# A minibinder against a bacterial PadR domain

The target was a bacterial protein containing the N-terminal domain of the PadR transcription regulators. Its binding site combined a helical surface, where tyrosines lay beside glycines and a proline, with strands and a loop rich in basic residues.

Target sequence: MANEKKLDCVILGLLNHEDLTGYEIKKRIDTVLKYFWGASYGSIYPTLSNLVDRGLAIKREDTESKRKKQIYTITEDGRNYLKNWLTLPVEKDEIRFETLLKVFFGGGQDTEYTLSHIEAFQSKTEKELSALLEYKKTLKSCLNEDDAHKYYLLTVKFGIKTYHAYLSWCKKSKKILRKSED

Starting minibinder, 92 residues: MSDLEILYEEIKEMLKEAIKDPNVDMDDVIKLEMKVYKYAKSSDNDDQIRKFIRLLEEIKKQDDGSDEDFQFIIDSMLEFLRARLRRNRRRR

The predicted pose of the binder on its target:
């Protein structure tokens, strides 16, 4: 129930900026939200259908596209719903790292297994940091016209600092484990 | 024909037609995705779930990939079904 409400407002927040298809919503989540909001994408079209049924969004056909794509637009009721949700206290922030679980409990295993988990985490983090640095460039170069870009930059700066901290931890932890092998 | 076999044939017919005909309405494809979502929420018939997965994987291979919304809908259906299989295995 709480997670469904959050996905509603993620989608409405994206639609408040521009009209989008379900695929374009997915792309925005993958590029601009993924570093702090990981979610299964399987619920996007069910959630969009529910938002339309509730009058929080409307859909229309894009007559210029193959298969008459469905484009979604936030309604005034949708904007009011989003505004209300934004005023509510944060209920929960969740952080779960399977990498850290396997490191925490890794003492009984061959050190190479723990090193491999840290290496995989480092590689993923480097890839995500590179993407986020590119997004930062886009936000800075594009437009002073949209006040929303200022708020987007706040979350991007958080992500960049976080990924740098992860990489620093990876480097230091591998040094510790490799010295232990001696 | 059971309700599940009817849904299977409906998905097969519609999605294979969508590959061939650019005039197939995306709203009809979305309606099928909604039916798969509903089915995947409660099904414990792993053999039937795997049949749906194989069908969707075949359709995805036959499609040329040029329509990103169509590809995303197929991927969403696959995600629903694969997640249900994982939940069903944990009960064992």
């Amino acid at each position: 129930m709480a997670n469904e409400k959050k996905l509603d407002c993620v989608i409405l927040g994206l639609l408040n900026h521009e009209d989008l298809t379900g695929y374009e919503i997915k792309k925005r989540i993958d590029t601009v939200l993924k570093y702090f909001w990981g979610a299964s994408y399987g619920s996007i079209y069910p959630t969009l259908s529910n938002l339309v049924d509730r009058g929080l969004a409307i859909k229309r056909e894009d007559t210029e596209s193959k298969r008459k794509k469905q484009i979604y637009t936030i309604t005034e009721d949708g904007r009011n719903y989003l505004k209300n949700w934004l005023t509510l206290p944060v209920e929960k922030d969740e952080i779960r790292f399977e990498t850290l679980l396997k490191v925490f409990f890794g003492g009984g295993q061959d050190t190479e297994y723990t090193l491999s988990h840290i290496e995989a985490f480092q590689s993923k983090t480097e890839k995500e940091l590179s993407a986020l640095l590119e997004y930062k460039k886009t936000l800075k170069s594009c437009l002073n016209e949209d006040d929303a870009h200022k708020y987007y930059l706040l979350t991007v700066k958080f992500g960049i600092k976080t990924y740098h901290a992860y990489l620093s931890w990876c480097k230091k932890s591998k040094k510790i484990l490799r010295k232990s092998e001696d | 024909m059971s309700d599940l076999e009817i849904l299977y044939e409906e998905i097969k017919e519609m999605l294979k037609e969508a590959i061939k005909d650019p005039n197939v309405d995306m709203d009809d494809v979305i309606k099928l995705e909604m039916k798969v979502y509903k089915y995947a929420k409660s099904s414990d018939n792993d053999d039937q779930i795997r049949k749906f997965i194989r069908l969707l994987e075949e359709i995805k291979k036959q499609d040329d990939g040029s329509d990103e919304d169509f590809q995303f809908i197929i991927d969403s259906m696959l995600e629903f079904l694969r997640a249900r299989l994982r939940r069903n295995r944990r009960r064992r």

Every structure and every verdict on binding below came from computation rather than measurement. Each mutant was made by replacing binder residues in the best design so far.

## Helices 2 and 4 and the adjoining loops

The first mutant changed M to V at position 34 in helix 2, where methionine lay against target P46 and S49. Predicted affinity held steady, and the starting design stayed. Valine only grazed those residues, suggesting that the methionine's packing contributed little.

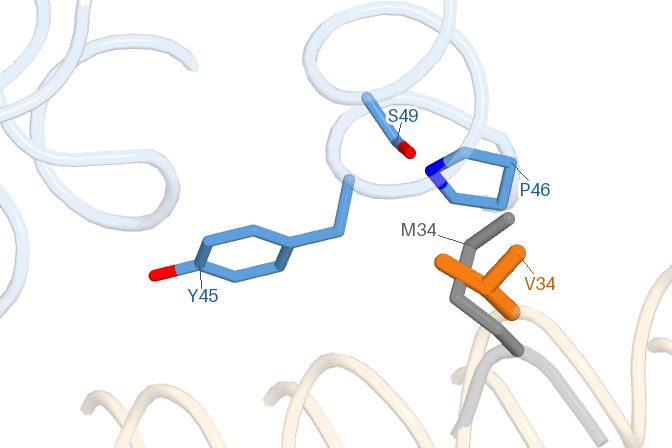
M to V at position 34, with the old side chain gray, the new one orange, and target Y45, P46 and S49 blue. In every panel, a dashed line is a polar contact in that particular model; the description keeps to bonds found in a majority of the models.

The next paired I to H at position 30 with D to Y at position 67. I30 in helix 2 had rested on target Y45 and Q70, while loop residue D67 formed a salt bridge with target R67. Predicted affinity decreased, and the pair was dropped. The binder could not be placed reliably; losing either the aliphatic packing or the charge pair might have been responsible.

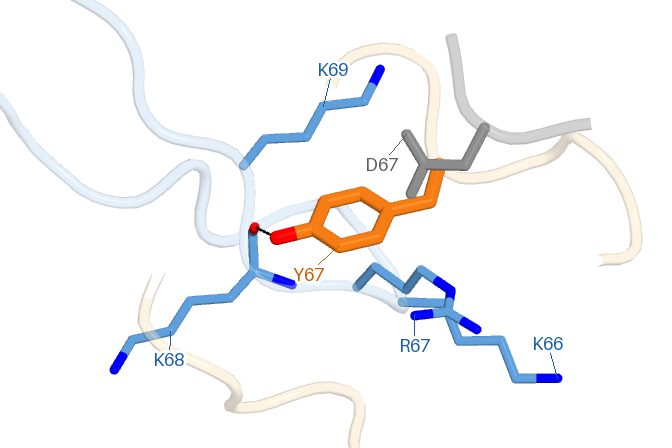
D to Y at position 67, with target K66, R67, K68 and K69.

Two replacements followed in helix 4: D to E at position 69 and F to N at position 80. D69 had hydrogen-bonded to target T21 and the Y23 backbone and paired with target K69; F80 had covered target G42 and P46. Predicted affinity increased greatly, making this the best design so far. E69 touched target Y23 and hydrogen-bonded to Y45, while N80 bonded to the target's G42 backbone. A longer acid and an amide suited to exposed backbone could both have helped, but their contributions were not separated.

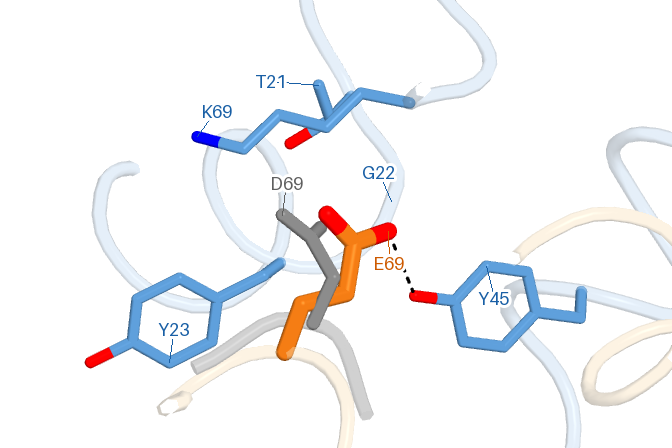
D to E at position 69, with target T21, G22, Y23, Y45 and K69.

N to Y at position 23 altered a binder loop residue with no lasting target contact. Predicted affinity was essentially unchanged, and asparagine was retained. The tyrosine found no steady partner either, which probably explained the indifference.

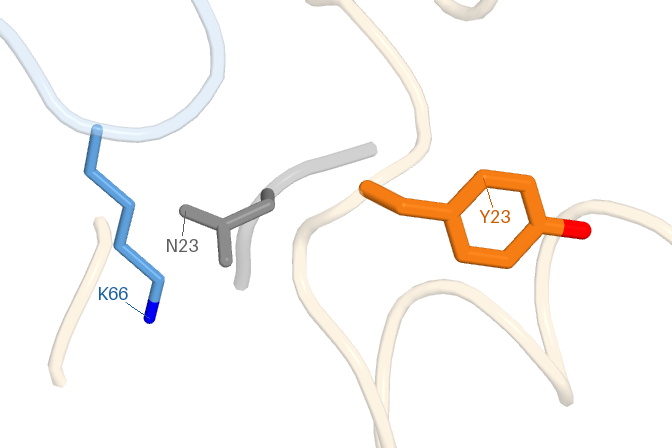
N to Y at position 23, with target K66.

Another mutant combined D to P at position 27, E to D at position 33 and F to Y at position 72. In helix 2, D27 had paired with target K59 and touched Q70, while E33 skimmed target G42, Y45 and P46. F72 in helix 4 had nestled among target G22, Y23, K26, Y41, I44 and Y45. A large decrease in predicted affinity ruled the mutant out. The new tyrosine kept only target Y23 and K26, proline lost the salt bridge, and D33 remained peripheral. The hydroxyl may have fitted the pocket poorly, though proline could also have disturbed helix 2.

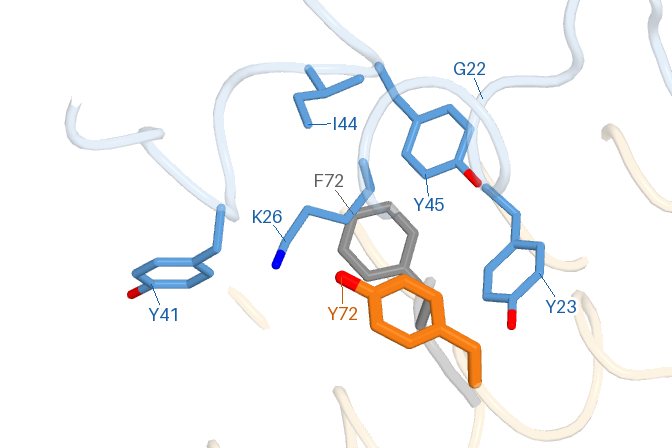
F to Y at position 72, with target G22, Y23, K26, Y41, I44 and Y45.

## Around the target's Y23 and Y45

I to V at position 30, E to G at position 69 and I to Y at position 73 changed residues that all contacted target Y45. Predicted affinity decreased sharply, and none was kept. No dependable arrangement emerged, but glycine necessarily removed the glutamate's hydrogen bond, and the altered side-chain sizes may have spoiled packing around the target's ring.

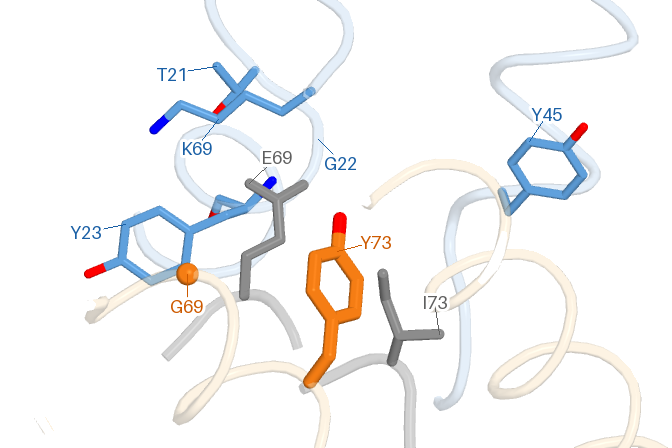
E to G at position 69 and I to Y at position 73, with target T21, Y23 and Y45.

E to N at position 33 replaced the glutamate that skimmed target G42, Y45 and P46. Predicted affinity increased, and this mutant became the best design so far. Asparagine itself only brushed target Y45 and P46. Elsewhere, binder D67 gained contact with target K66, and binder D25 lost a salt bridge to target K68. These contacts did not clearly explain the gain.

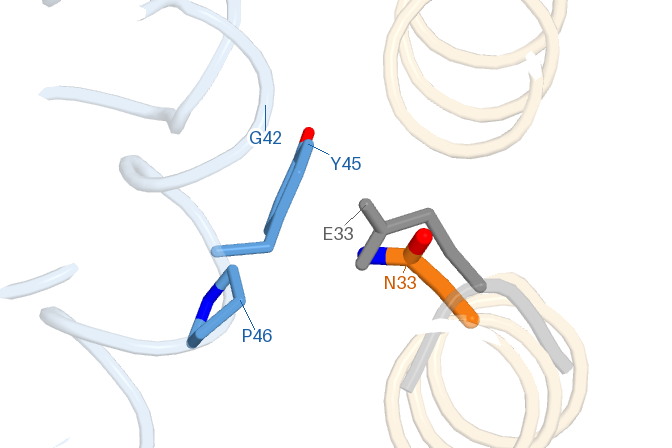
E to N at position 33, with target G42, Y45 and P46.

Next came A to G at position 18, E to F at position 68 and E to Q at position 69. The backbone of A18 in helix 1 had hydrogen-bonded to target R67, and E68 in helix 4 to target Y23. E69 by now bonded to target T21, Y45 and the backbone of G22 and Y23. The result was a steep decrease in predicted affinity, and the set was discarded. Of those hydrogen bonds, only the one to target T21 survived. A neutral amide plausibly suited backbone NH groups less than a carboxylate did, although all three positions lost bonds.

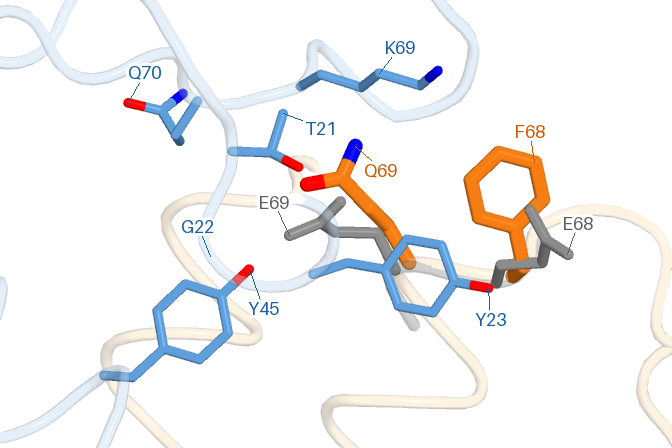
E to Q at position 69 and E to F at position 68, with target T21, G22, Y23 and Y45.

## The polar edges

D to E at position 27 lengthened the acid that paired with target K59 and touched Q70. Predicted affinity scarcely moved, so aspartate stayed. Glutamate preserved the salt bridge without the packing, suggesting that this edge accepted either length.

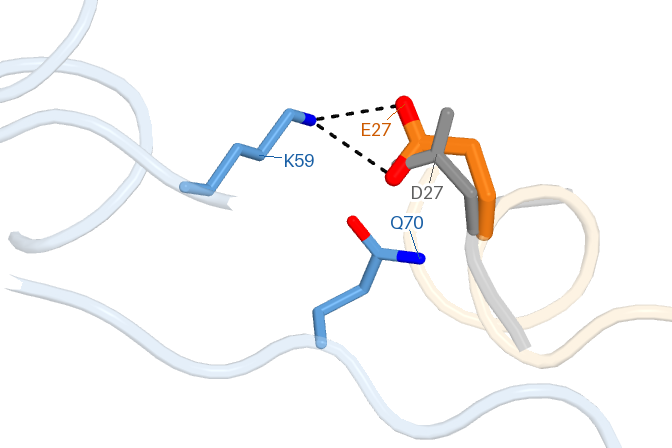
D to E at position 27, with target K59 and Q70.

D to Y at position 25 removed a negative charge from a loop close to target E61. This left predicted affinity about level and was not adopted. Tyrosine lay against target K68 and hydrogen-bonded to it, but such contacts may have been worth little in competition with water.

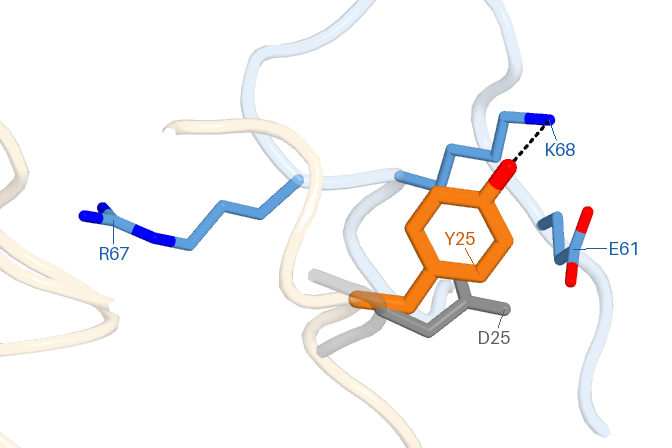
D to Y at position 25, with target E61, R67 and K68.

N to D at position 80 exchanged the amide bonded to the target's G42 backbone for an acid. Predicted affinity decreased, and asparagine remained. Aspartate still touched target G42 but lost the hydrogen bond. Because the two side chains have nearly the same shape, the likely cause was the missing hydrogen-bond donor or the added charge.

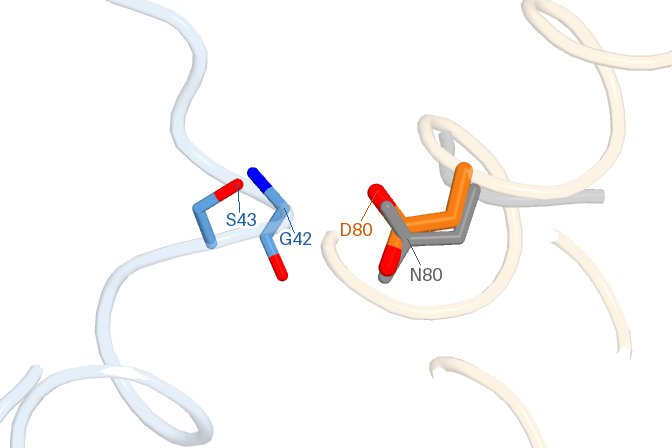
N to D at position 80, with target G42 and S43.

## The aromatic pocket, basic loop and neighboring strands

F to H at position 70 accompanied F to R at position 72. In helix 4, the first ring had leaned on target R67, and the second filled the pocket between target Y23 and Y45. Predicted affinity decreased markedly, and both phenylalanines were retained. The complex could not be modelled with confidence; burying a charge in the pocket was a plausible penalty, though histidine may have added to it.

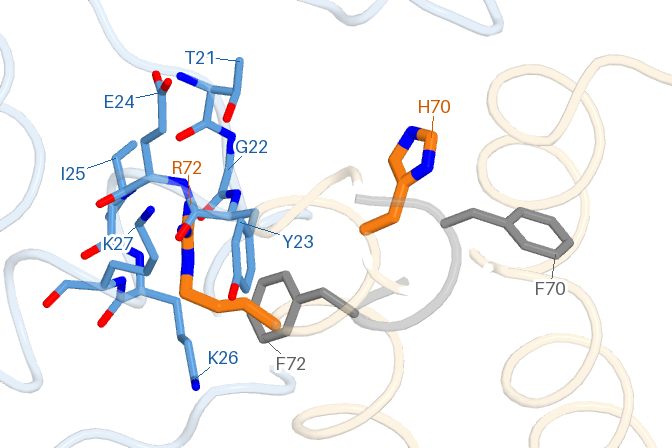
F to R at position 72 and F to H at position 70, overlaid on the earlier design's pose, with target G22, Y23 and K26.

M to E at position 26 was combined with F to L at position 52. M26 in helix 2 had touched target R67 and K69, sharing a backbone-to-backbone hydrogen bond with the arginine; F52 in helix 3 had no stable target contact. There was no appreciable change in predicted affinity, and neither replacement was carried forward. E26 kept the backbone bond and added a bond to the target's Q70 backbone, while L52 remained uninvolved. An interaction made through the main chain may have allowed this side-chain exchange.

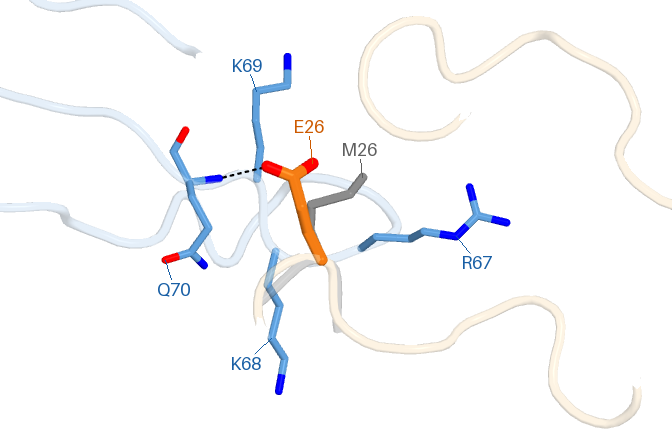
M to E at position 26, with target R67, K68, K69 and Q70.

A further mutant carried D to E at position 67, F to Q at position 72 and I to L at position 73. The old residues had engaged, respectively, the target's K66 and R67, its aromatic pocket, and its Y45. Predicted affinity decreased heavily, and the mutant was set aside. Its binding geometry was uncertain. Loss of the phenyl ring was the most drastic change and a likely cause, but it was not tested alone.

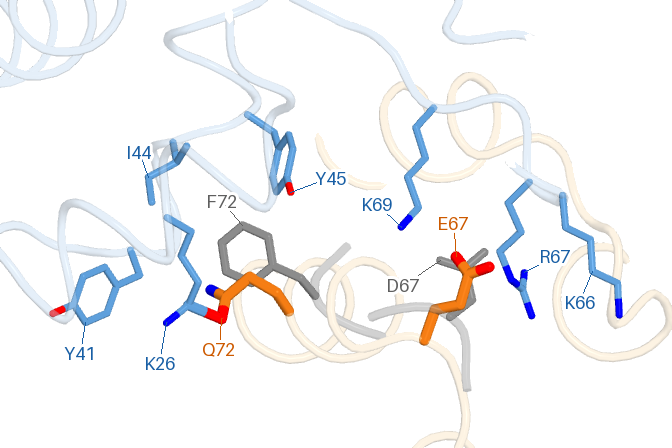
F to Q at position 72 and D to E at position 67, with target Y41, I44, Y45, K66 and R67.

M to F at position 26, I to M at position 30 and E to A at position 69 were then tried together. M26 had lain along the target's basic loop, I30 against target Y45 and Q70, and E69 within the hydrogen-bond network around target Y23. A large decrease in predicted affinity left the best design so far in place. No trustworthy placement was found. Alanine could not have sustained the network, and the other replacements may have disrupted packing.

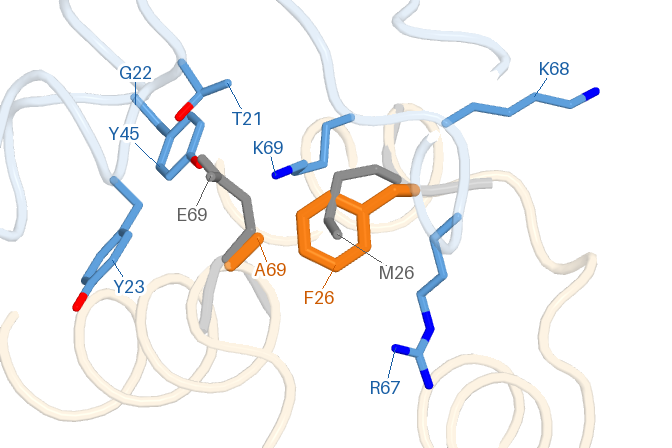
E to A at position 69 and M to F at position 26, overlaid on the earlier design's pose, with target T21, Y23, Y45 and R67.

D to E at position 27 and M to V at position 34 returned alongside I to A at position 73. The old residues had contacted target K59 and Q70, P46 and S49, and Y45, respectively. Predicted affinity increased, and all three were kept. A73 still touched target Y45, V34 made only glancing contacts, and E27 sat near target E61 without its salt bridge. Binder P22 and V24 gained backbone hydrogen bonds to target R67 as binder A18 lost its own, and binder D25 paired again with target K68. Since the first two replacements had been neutral singly, the smaller alanine may have let the binder settle differently, though a joint effect remained possible.

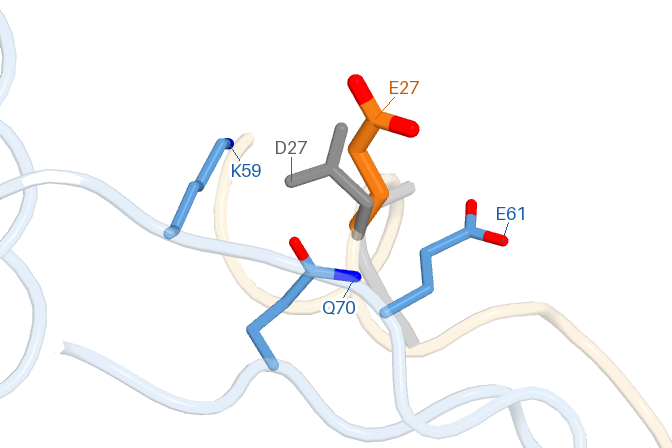
D to E at position 27, with target K59, E61 and Q70.

## The interface as a whole

That mutant was the best overall, with a confidently modelled interface and predicted affinity far above the start. It carried E27, N33, V34, E69, A73 and N80 as replacements.

Final sequence: MSDLEILYEEIKEMLKEAIKDPNVDMEDVIKLNVKVYKYAKSSDNDDQIRKFIRLLEEIKKQDDGSDEEFQFAIDSMLENLRARLRRNRRRR

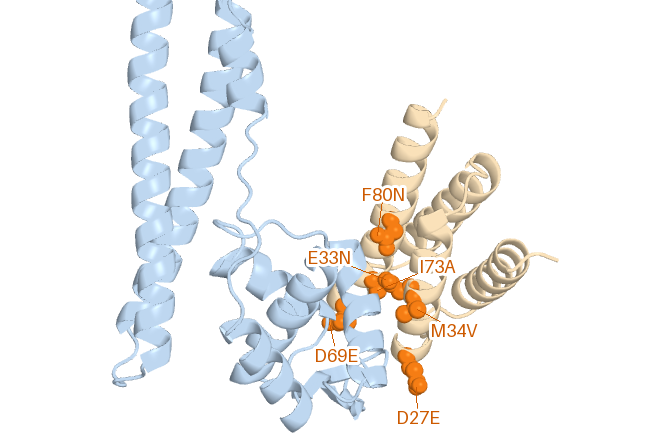
The final complex, with the target pale blue, the binder pale orange, and side chains that differ from the start as orange spheres.

The predictions favored an interface centered on binder helix 4: phenylalanine at 72 in the aromatic pocket, glutamate at 69 reaching target T21, Y45 and nearby backbone, and asparagine rather than aspartate at 80 against target G42. Around target Y45, the favored combination was isoleucine at 30, asparagine at 33 and a small alanine at 73. The target's basic loop was held by binder backbone at 22, 24 and 26, acids at 25, 63 and 67, and phenylalanine at 70.

Binder positions 23, 25, 27 and 34 tolerated the single replacements tried, without predicted gain. The changes to avoid were polar or charged groups at 72, loss of the acid at 69 and replacement of isoleucine at 30. Each consistently accompanied lower predicted affinity, although always in mutants that carried other replacements too.